Designing a minibinder against a GreA/GreB family elongation factor

The target is a GreA/GreB family elongation factor from Phenylobacterium, and the sequence used here may be a single domain of it.

Target sequence: MSLRSHQLRKPPVYVTDIDYERLSRFAASGDTLGARLLGDELARATVLTEKALRRPVVRLYSVVEFADLMTGRTRTVQIVPPDEADIDRNRLSVLSPVGASLIGLPAGESMGLRTEDGRIHVLRVISVEPAREPA

Starting design, a 92-residue minibinder: HEISLAEGFKIAYDAILASKELLNVDLITKKGDETLKFFVHQAEPTKFEIYVIGDDSESVDTSLEDLEEVFDELAEQFKEYLVTKVIIKPVQ

The predicted pose of the binder on its target:
């Protein structure tokens, strides 16, 4: 005999200490939905050193394949700083609602999102390629 | 017409048991001006992910064995929300 209580939870969010500082400046840059979402994720993030981070997670400059579970559609984008966004090259701002919701997620994790137009998405990270920053 | 969350979950549960296809079920709900979506994603025949999405997003994973119990618990936790629309589609 067992009684169980099922509890709602949020996916884990991991960021490096260096990324945390940079992402915090973006989150503080305004009061848009994306800035608020990014700030909320950072407030609950597990902050790790680069050496301690052993699994791929969505970071600045990550190439991310993700699915919308409600439609079955997939996209591949690179997550970039806001001033480097380029829709024609699939470079998605970290301050977009989608970009902010994906930051720090490992592959296999999902995040629900309501955009300002009222549309709801459930985004699942399928794969993350490691960041390749210019030297 | 609006129905209770418990009634909405019963519709979802009955559909899941009757279907040979994996289903996605959206329950669109409101409490006054506040809206929540309960998104039931059948990942496998016996594995379910239930997302509760408003200004914030949370979820619970469960099995077919526990699904009715989880629905009952969510219906009690969110009993003030009324279902305004039920959408059932095969997982794509």
């Amino acid at each position: 005999m067992s009684l169980r209580s099922h509890q709602l939870r949020k996916p884990p969010v991991y960021v490096t200490d260096i990324d945390y500082e940079r992402l915090s400046r973006f989150a503080a840059s305004g009061d848009t939905l994306g800035a608020r979402l990014l700030g909320d994720e950072l407030a609950r993030a597990t902050v790790l050193t680069e050496k301690a981070l052993r699994r791929p997670v969505v970071r600045l400059y990550s190439v991310v394949e993700f699915a919308d579970l409600m439609t079955g559609r997939t996209r591949t984008v690179q997550i970039v700083p806001p001033d480097e966004a380029d829709i024609d090259r699939n470079r998605l701002s970290v301050l977009s609602p989608v970009g902010a919701s994906l930051i720090g997620l490992p592959a296999g994790e999902s995040m629900g999102l309501r955009t300002e137009d009222g549309r709801i998405h459930v985004l699942r990270v399928i794969s993350v390629e490691p960041a390749r920053e210019p030297a | 017409h609006e129905i209770s969350l418990a009634e909405g979950f019963k519709i979802a549960y009955d559909a899941i048991l009757a279907s040979k296809e994996l289903l996605n079920v959206d329950l669109i709900t409101k409490k006054g001006d506040e809206t929540l979506k309960f998104f039931v994603h059948q990942a496998e025949p016996t594995k379910f992910e239930i997302y509760v999405i408003g200004d914030d997003s949370e979820s619970v994973d469960t099995s077919l064995e526990d699904l009715e119990e989880v629905f009952d618990e969510l219906a009690e936790q969110f009993k003030e929300y009324l279902v305004t629309k039920v959408i059932i589609k095969p997982v794509q």

The site has two main parts. One is a strand surface running through target Ser110, Gly112, Arg114, Ile120, Val122 and Arg124, beside a loop bearing Leu69 and Met70. The other is the target's N-terminal stretch, including His6, Leu8, Arg9 and Lys10. The binder meets them mainly with four strands and its second helix.

All structures and changes in binding described here are computational predictions, and none has been checked by experiment. Each variant is made from, and compared with, the best design so far. Residues belong to the binder unless marked as the target's.

1. For binding to the target, I53D + T62N is predicted to be severely detrimental. Ile53, on strand 3, rests against target Gly112 and Ile120, while Thr62, on strand 4, only grazes target His6. The variant cannot be placed reliably on the target, so its contacts are unknown. Burying a charged aspartate against a nonpolar patch is the likely fault, although the two substitutions are not separated.

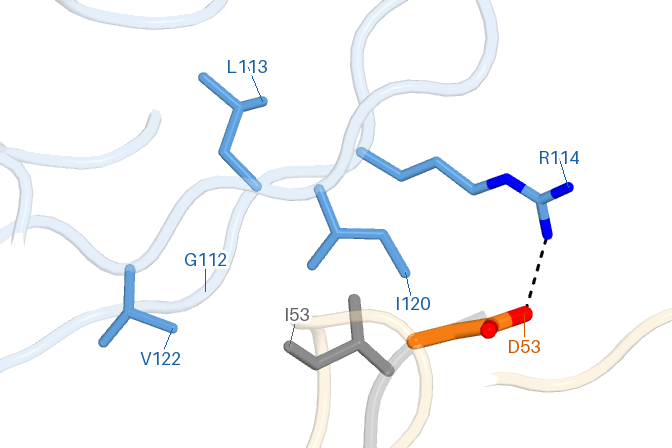
I53D beside target Gly112, Ile120 and Val122, with the old side chain gray, the new one orange and target residues blue. These views use one predicted model apiece and draw its polar contacts as dashes; some don't hold up in repeat predictions, and the text doesn't count them.

2. In the E44S variant, the predicted bond with the target is about as strong as in the starting design. Neither glutamate nor serine keeps up a contact from this strand 2 position, which probably explains the indifference. Glu69 and Glu73 pick up contacts with target His6 to no evident benefit, and the substitution is not kept.

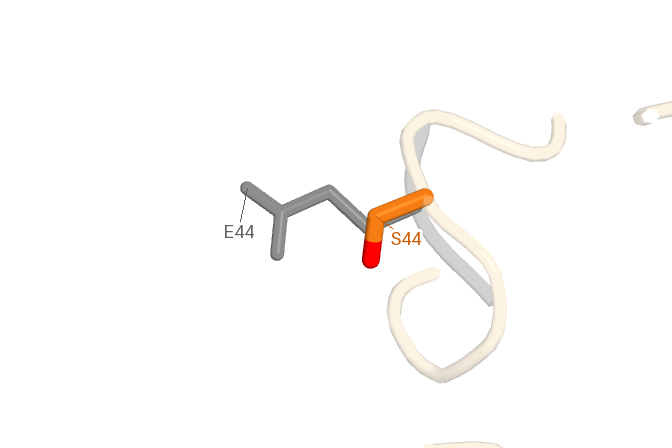
E44S, with no target residue near enough to be drawn.

3. E69Q + E73N is expected to render the binder no more or less sticky toward the target. Both glutamates sit on helix 2 at the fringe of target His6. Gln69 loses even that light touch and Asn73 retains it, so the two negative charges appear dispensable. The starting design stays.

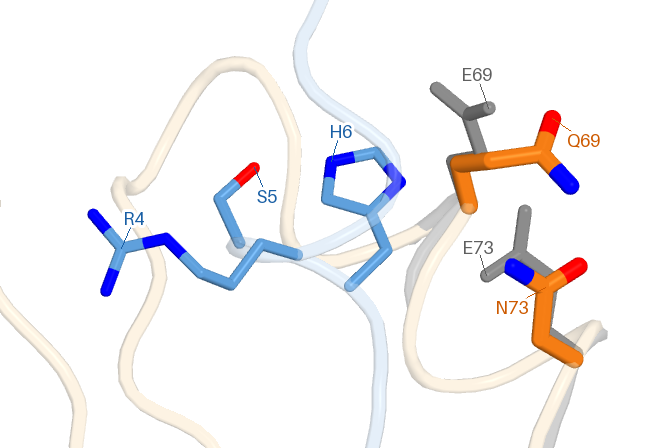
E69Q + E73N near target Arg4, Ser5 and His6.

4. For predicted binding, E49N + E69R is detrimental. Glu49, on strand 3, forms a salt bridge with target Arg124, which the shorter, neutral asparagine hardly reaches. Arg69 gains a hydrogen bond to target Ser5, while Asp66 loses its contact with target His6. The missing salt bridge is a plausible cause, though this pair alone cannot establish it. Both substitutions are dropped.

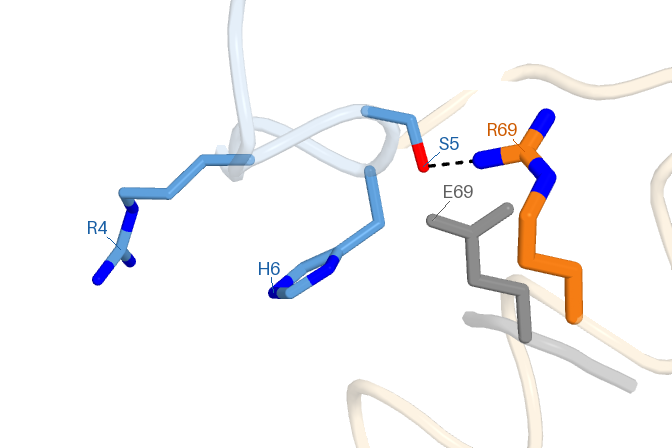
E69R near target Arg4, Ser5 and His6.

5. In the L36V variant, modelled binding is about as strong as before. Leu36, on strand 2, merely brushes target Arg114, and the smaller valine has no lasting contact. There seems to be little to lose here, and leucine is retained.

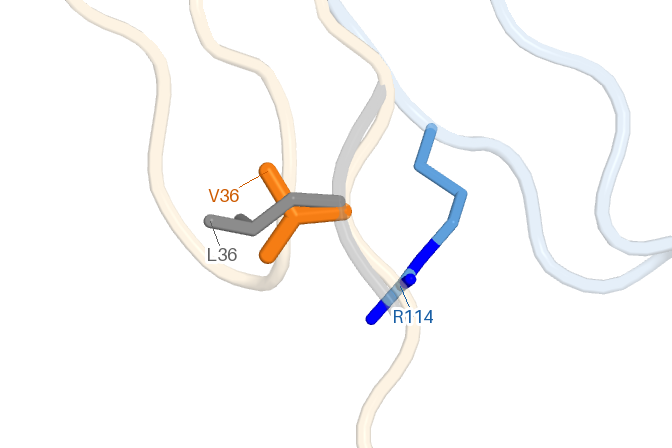
L36V beside target Arg114.

6. Y51T + Q92H is predicted to make the binder far less sticky. Tyr51, on strand 3, lies against target Leu69, Ser110 and Val122 and hydrogen-bonds to target Ser110 and Arg124, whereas threonine only skims Val122. At the binder's C-terminus, His92 trades a faint contact with target Thr71 for packing against target Gly72. Thr35 also loses a hydrogen bond to target Arg114. Removing the large aromatic ring probably does most of the harm, but it is not tested alone. The pair is rejected.

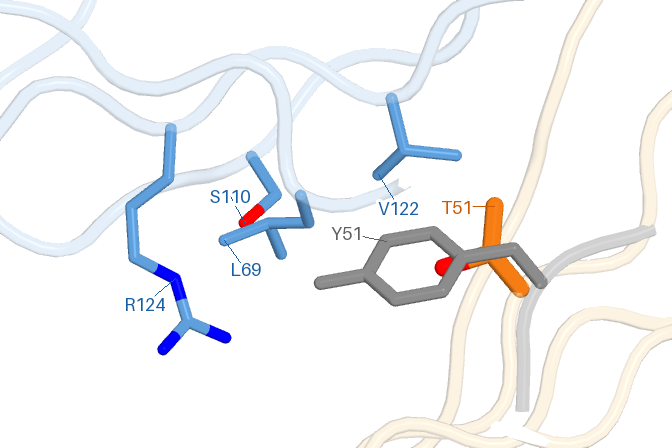
Y51T among target Leu69, Ser110, Val122 and Arg124.

7. For binding to the target, K37E + I53R is computed to be highly detrimental. Lys37, on strand 2, lies along target Met70 and Ile120, and Ile53 covers target Gly112 and Ile120. No trustworthy arrangement of the new complex emerges, and the variant is discarded. As in variant 1, a charge lands at position 53, which suggests that this nonpolar spot accepts neither sign. In both cases, however, a second substitution may contribute.

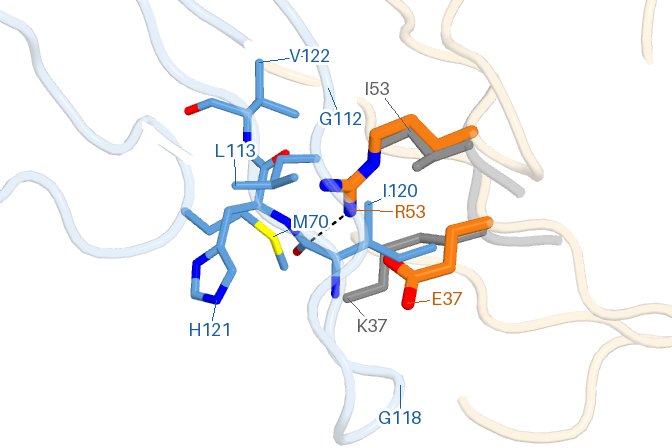
K37E + I53R near target Met70, Gly112 and Ile120.

8. In the E49I variant, the predicted bond with the target is weaker than in the starting design. Isoleucine cannot form the salt bridge to target Arg124 and finds no other stable contact. A new hydrogen bond from Glu73 to target His6 does not make up the difference. This single substitution supports the reading of variant 4, that the charge pair matters, and Glu49 stays.

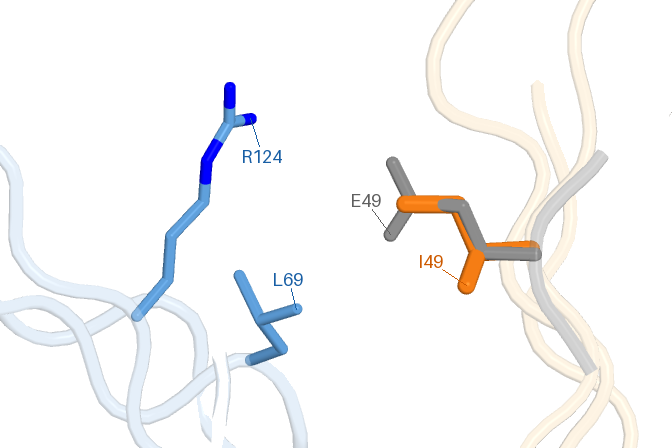
E49I near target Leu69 and Arg124.

9. V52F renders the binder much less sticky in the prediction. Val52, on strand 3, sits against target Leu8, and so does phenylalanine, but the surroundings change. Glu58 loses contact with target Arg9 and Lys10, and Val60 with target Leu8. Meanwhile Gly54 gains a backbone hydrogen bond to target Arg114, and Leu74 meets target Leu3. The bulky ring seems to disturb the seating of the target's N-terminal stretch along strand 4. Valine is kept.

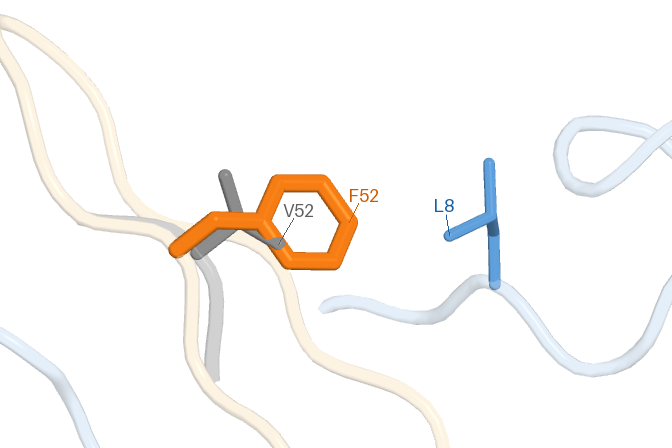
V52F beside target Leu8.

10. For predicted binding, K20E + K37Q is greatly beneficial. Position 20, in a loop, makes no persistent contact with either side chain. Gln37 keeps the lysine's contact with target Ile120 but gives up target Met70, while Ile53 now reaches target Leu113 and Gln92 reaches target Gly72. These modest shifts do not obviously explain so large a gain. Both substitutions remove positive charge, which may suit a site rich in arginine, but neither can be credited alone. The variant becomes the best design so far.

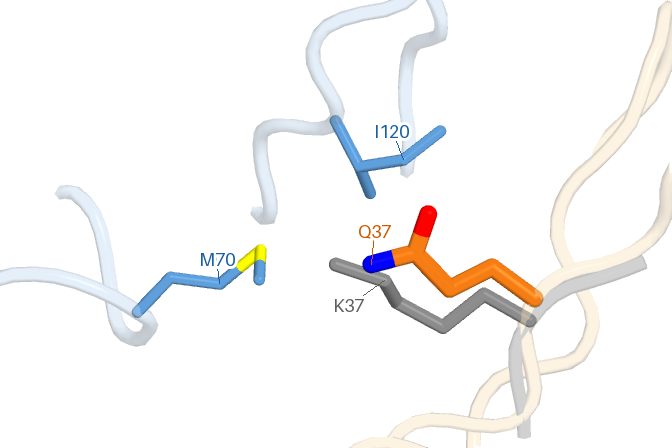
K37Q beside target Met70 and Ile120.

11. In the Q37M variant, the computed bond is about as strong as in the best design so far. Methionine keeps the contact with target Ile120 and restores the one with target Met70. That extra nonpolar contact apparently offers no net advantage over glutamine, which is carried forward.

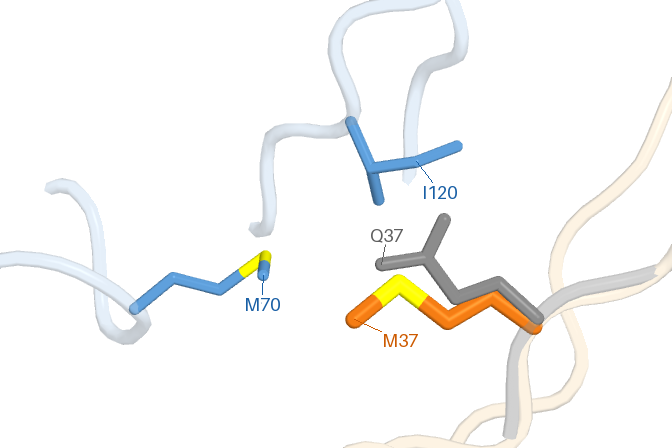
Q37M beside target Met70 and Ile120.

12. D26L is predicted to render the binder stickier toward the target. Asp26, on strand 1, scarcely meets target Met70, whereas leucine settles against target Ile120. Gln37 also gains a hydrogen bond to the backbone of target Gly118, although Gln92 lets go of target Gly72. Replacing a carboxylate with an aliphatic side chain probably extends the nonpolar cover over this patch. Leu26 joins Glu20 and Gln37 in the best design so far.

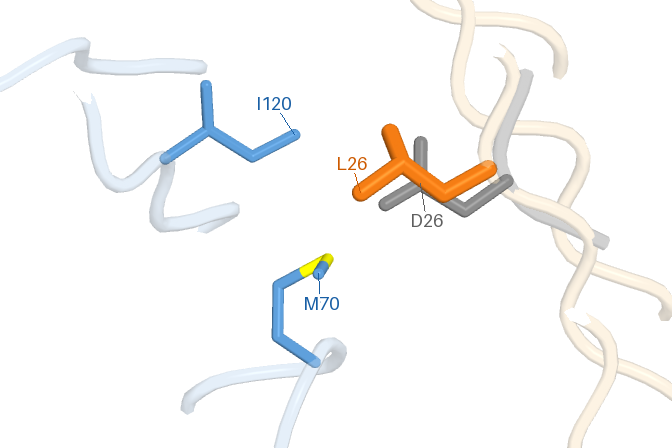
D26L beside target Met70 and Ile120.

13. For binding to the target, L26F + Q77R is expected to be strongly detrimental. Phe26 leans on target Met70 instead of Ile120, while position 77, on helix 2, has only a glancing contact with target Leu8 before and after. The ring may fit poorly where leucine fits well, and the added positive charge may be unwelcome near the target's basic N-terminal stretch. The two effects cannot be told apart, and neither substitution is kept.

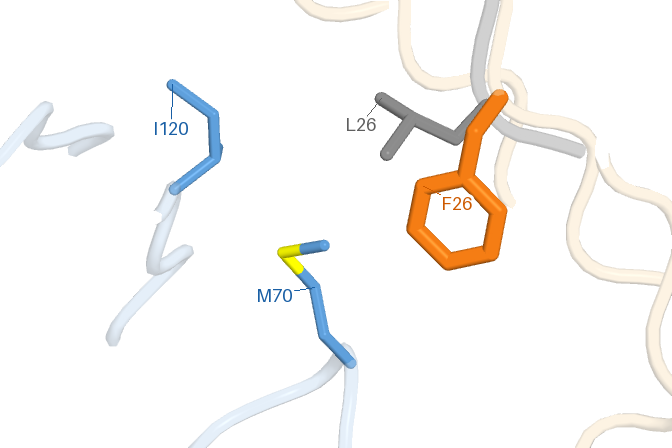
L26F beside target Met70 and Ile120.

14. In the S57A variant, predicted binding is about as strong as in the best design so far. Ser57, on strand 4, sits against target Gly112 and hydrogen-bonds to its backbone, and alanine preserves only the packing. Elsewhere, Glu69 gains a salt bridge with target Arg4 and Glu58 loses contact with target Arg9. The hydrogen bond seems either minor or compensated. Serine remains.

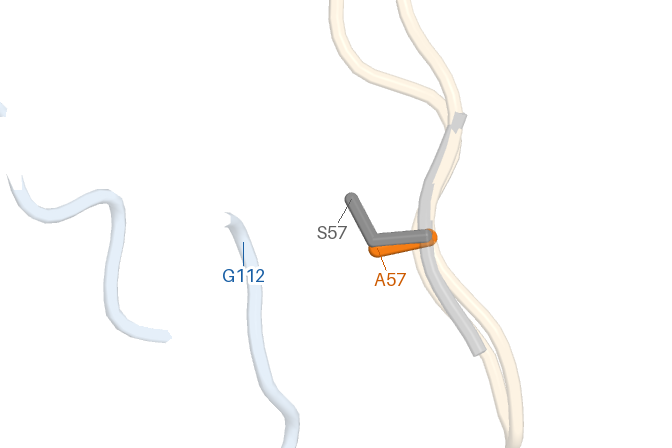
S57A beside target Gly112.

15. T62V leaves the modelled binder no more or less sticky. Neither threonine nor the similarly shaped valine holds a contact from this strand 4 position, and the substitution is not adopted. This tolerance fits the idea that I53D causes the loss in variant 1, although asparagine at position 62 is not tested alone.

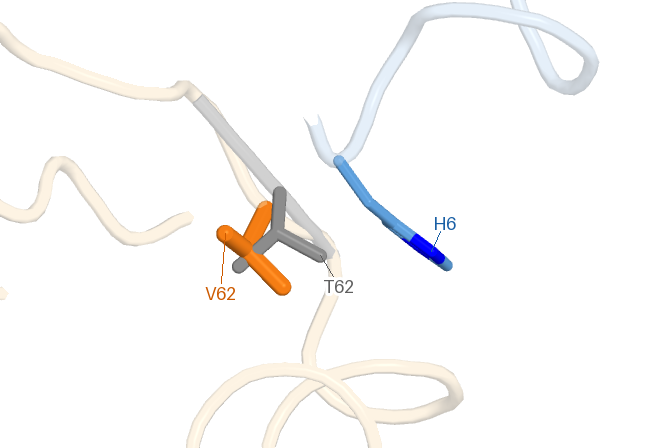
T62V near target His6.

16. For predicted binding, T35E is neutral. Thr35, on strand 2, hydrogen-bonds to target Arg114 through both backbone and side chain. Glutamate keeps the backbone bond and replaces the other with a salt bridge. One polar interaction seems to stand in for another, perhaps because Asp55 already pairs with that arginine. Threonine is retained.

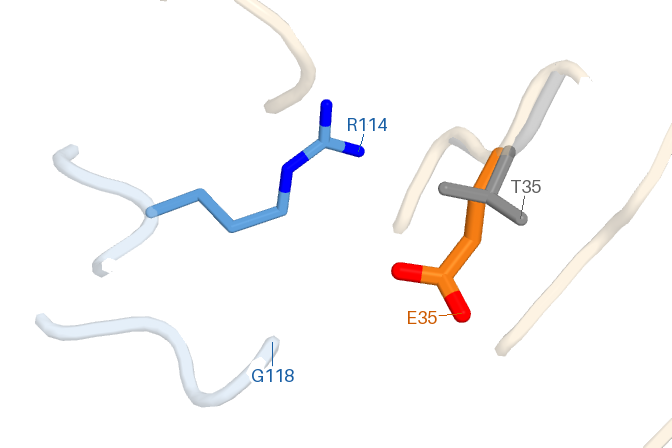
T35E near target Arg114 and Gly118.

17. In the Q37Y + I53V variant, the expected bond is about as strong as in the best design so far. Tyr37 preserves the contact with target Ile120 and the hydrogen bond to the backbone of target Gly118, and also lies against target Arg114. Val53 still covers target Gly112 and Ile120 but exchanges target Arg114 for Leu113. Thr35 loses a hydrogen bond to target Arg114, and Gln92 meets target Thr71. The nonpolar patch stays covered, which may be why the pair is tolerated, but it is not carried forward.

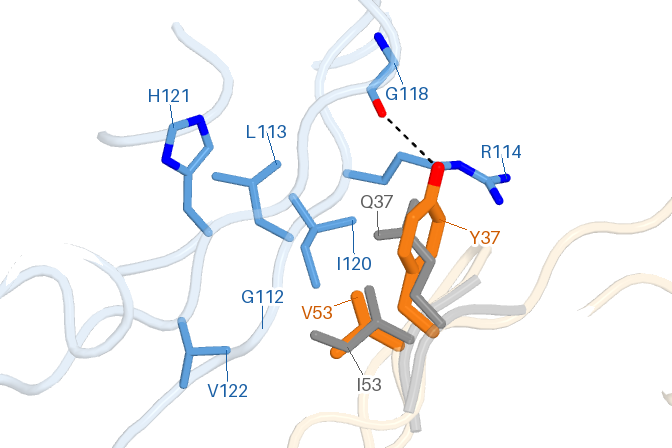
Q37Y + I53V near target Gly112, Leu113, Arg114, Gly118 and Ile120.

The best design overall is variant 12, which carries K20E + D26L + K37Q. It is predicted to bind far better than the starting design, and its interface is modelled with confidence.

Final sequence: HEISLAEGFKIAYDAILASEELLNVLLITKKGDETLQFFVHQAEPTKFEIYVIGDDSESVDTSLEDLEEVFDELAEQFKEYLVTKVIIKPVQ

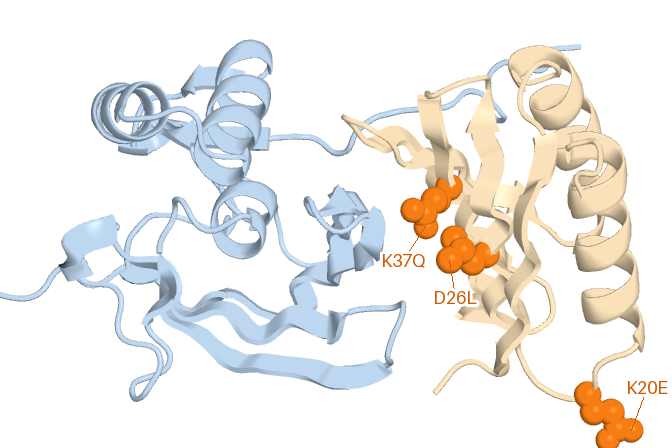
The whole final complex, with the target pale blue, the binder pale orange and the side chains of K20E + D26L + K37Q as orange spheres.

The predictions favor a binder that covers the target's strand surface and neighboring loop with uncharged side chains. Leu26, Gln37, Phe39 and Ile53 gather around target Ile120, and Tyr51 covers target Ser110 and Val122. Position 26 does best with leucine, position 51 appears to need a large ring, and position 53 suits a branched nonpolar residue. Position 37 accepts glutamine, methionine or, alongside Val53, tyrosine. Around this center, acidic residues answer the target's basic ones: Glu49 pairs with target Arg124, Asp55 with Arg114, Asp56 with Lys10 and Asp61 with Arg9, though only the first pair is probed by substitution. The target's N-terminal stretch is held by a backbone hydrogen bond from Ser59 to target Arg9, and by a compact Val52 that joins Val60, Leu74 and Phe78 around target Leu8.

The predictions argue against removing the acid at position 49 or placing a bulky ring at 52. Less certainly, because the evidence comes from paired substitutions, they also disfavor a charge at 53, a small residue at 51, a ring at 26 and added positive charge. The substitutions tried at fringe positions such as 36, 44 and 73 make little predicted difference.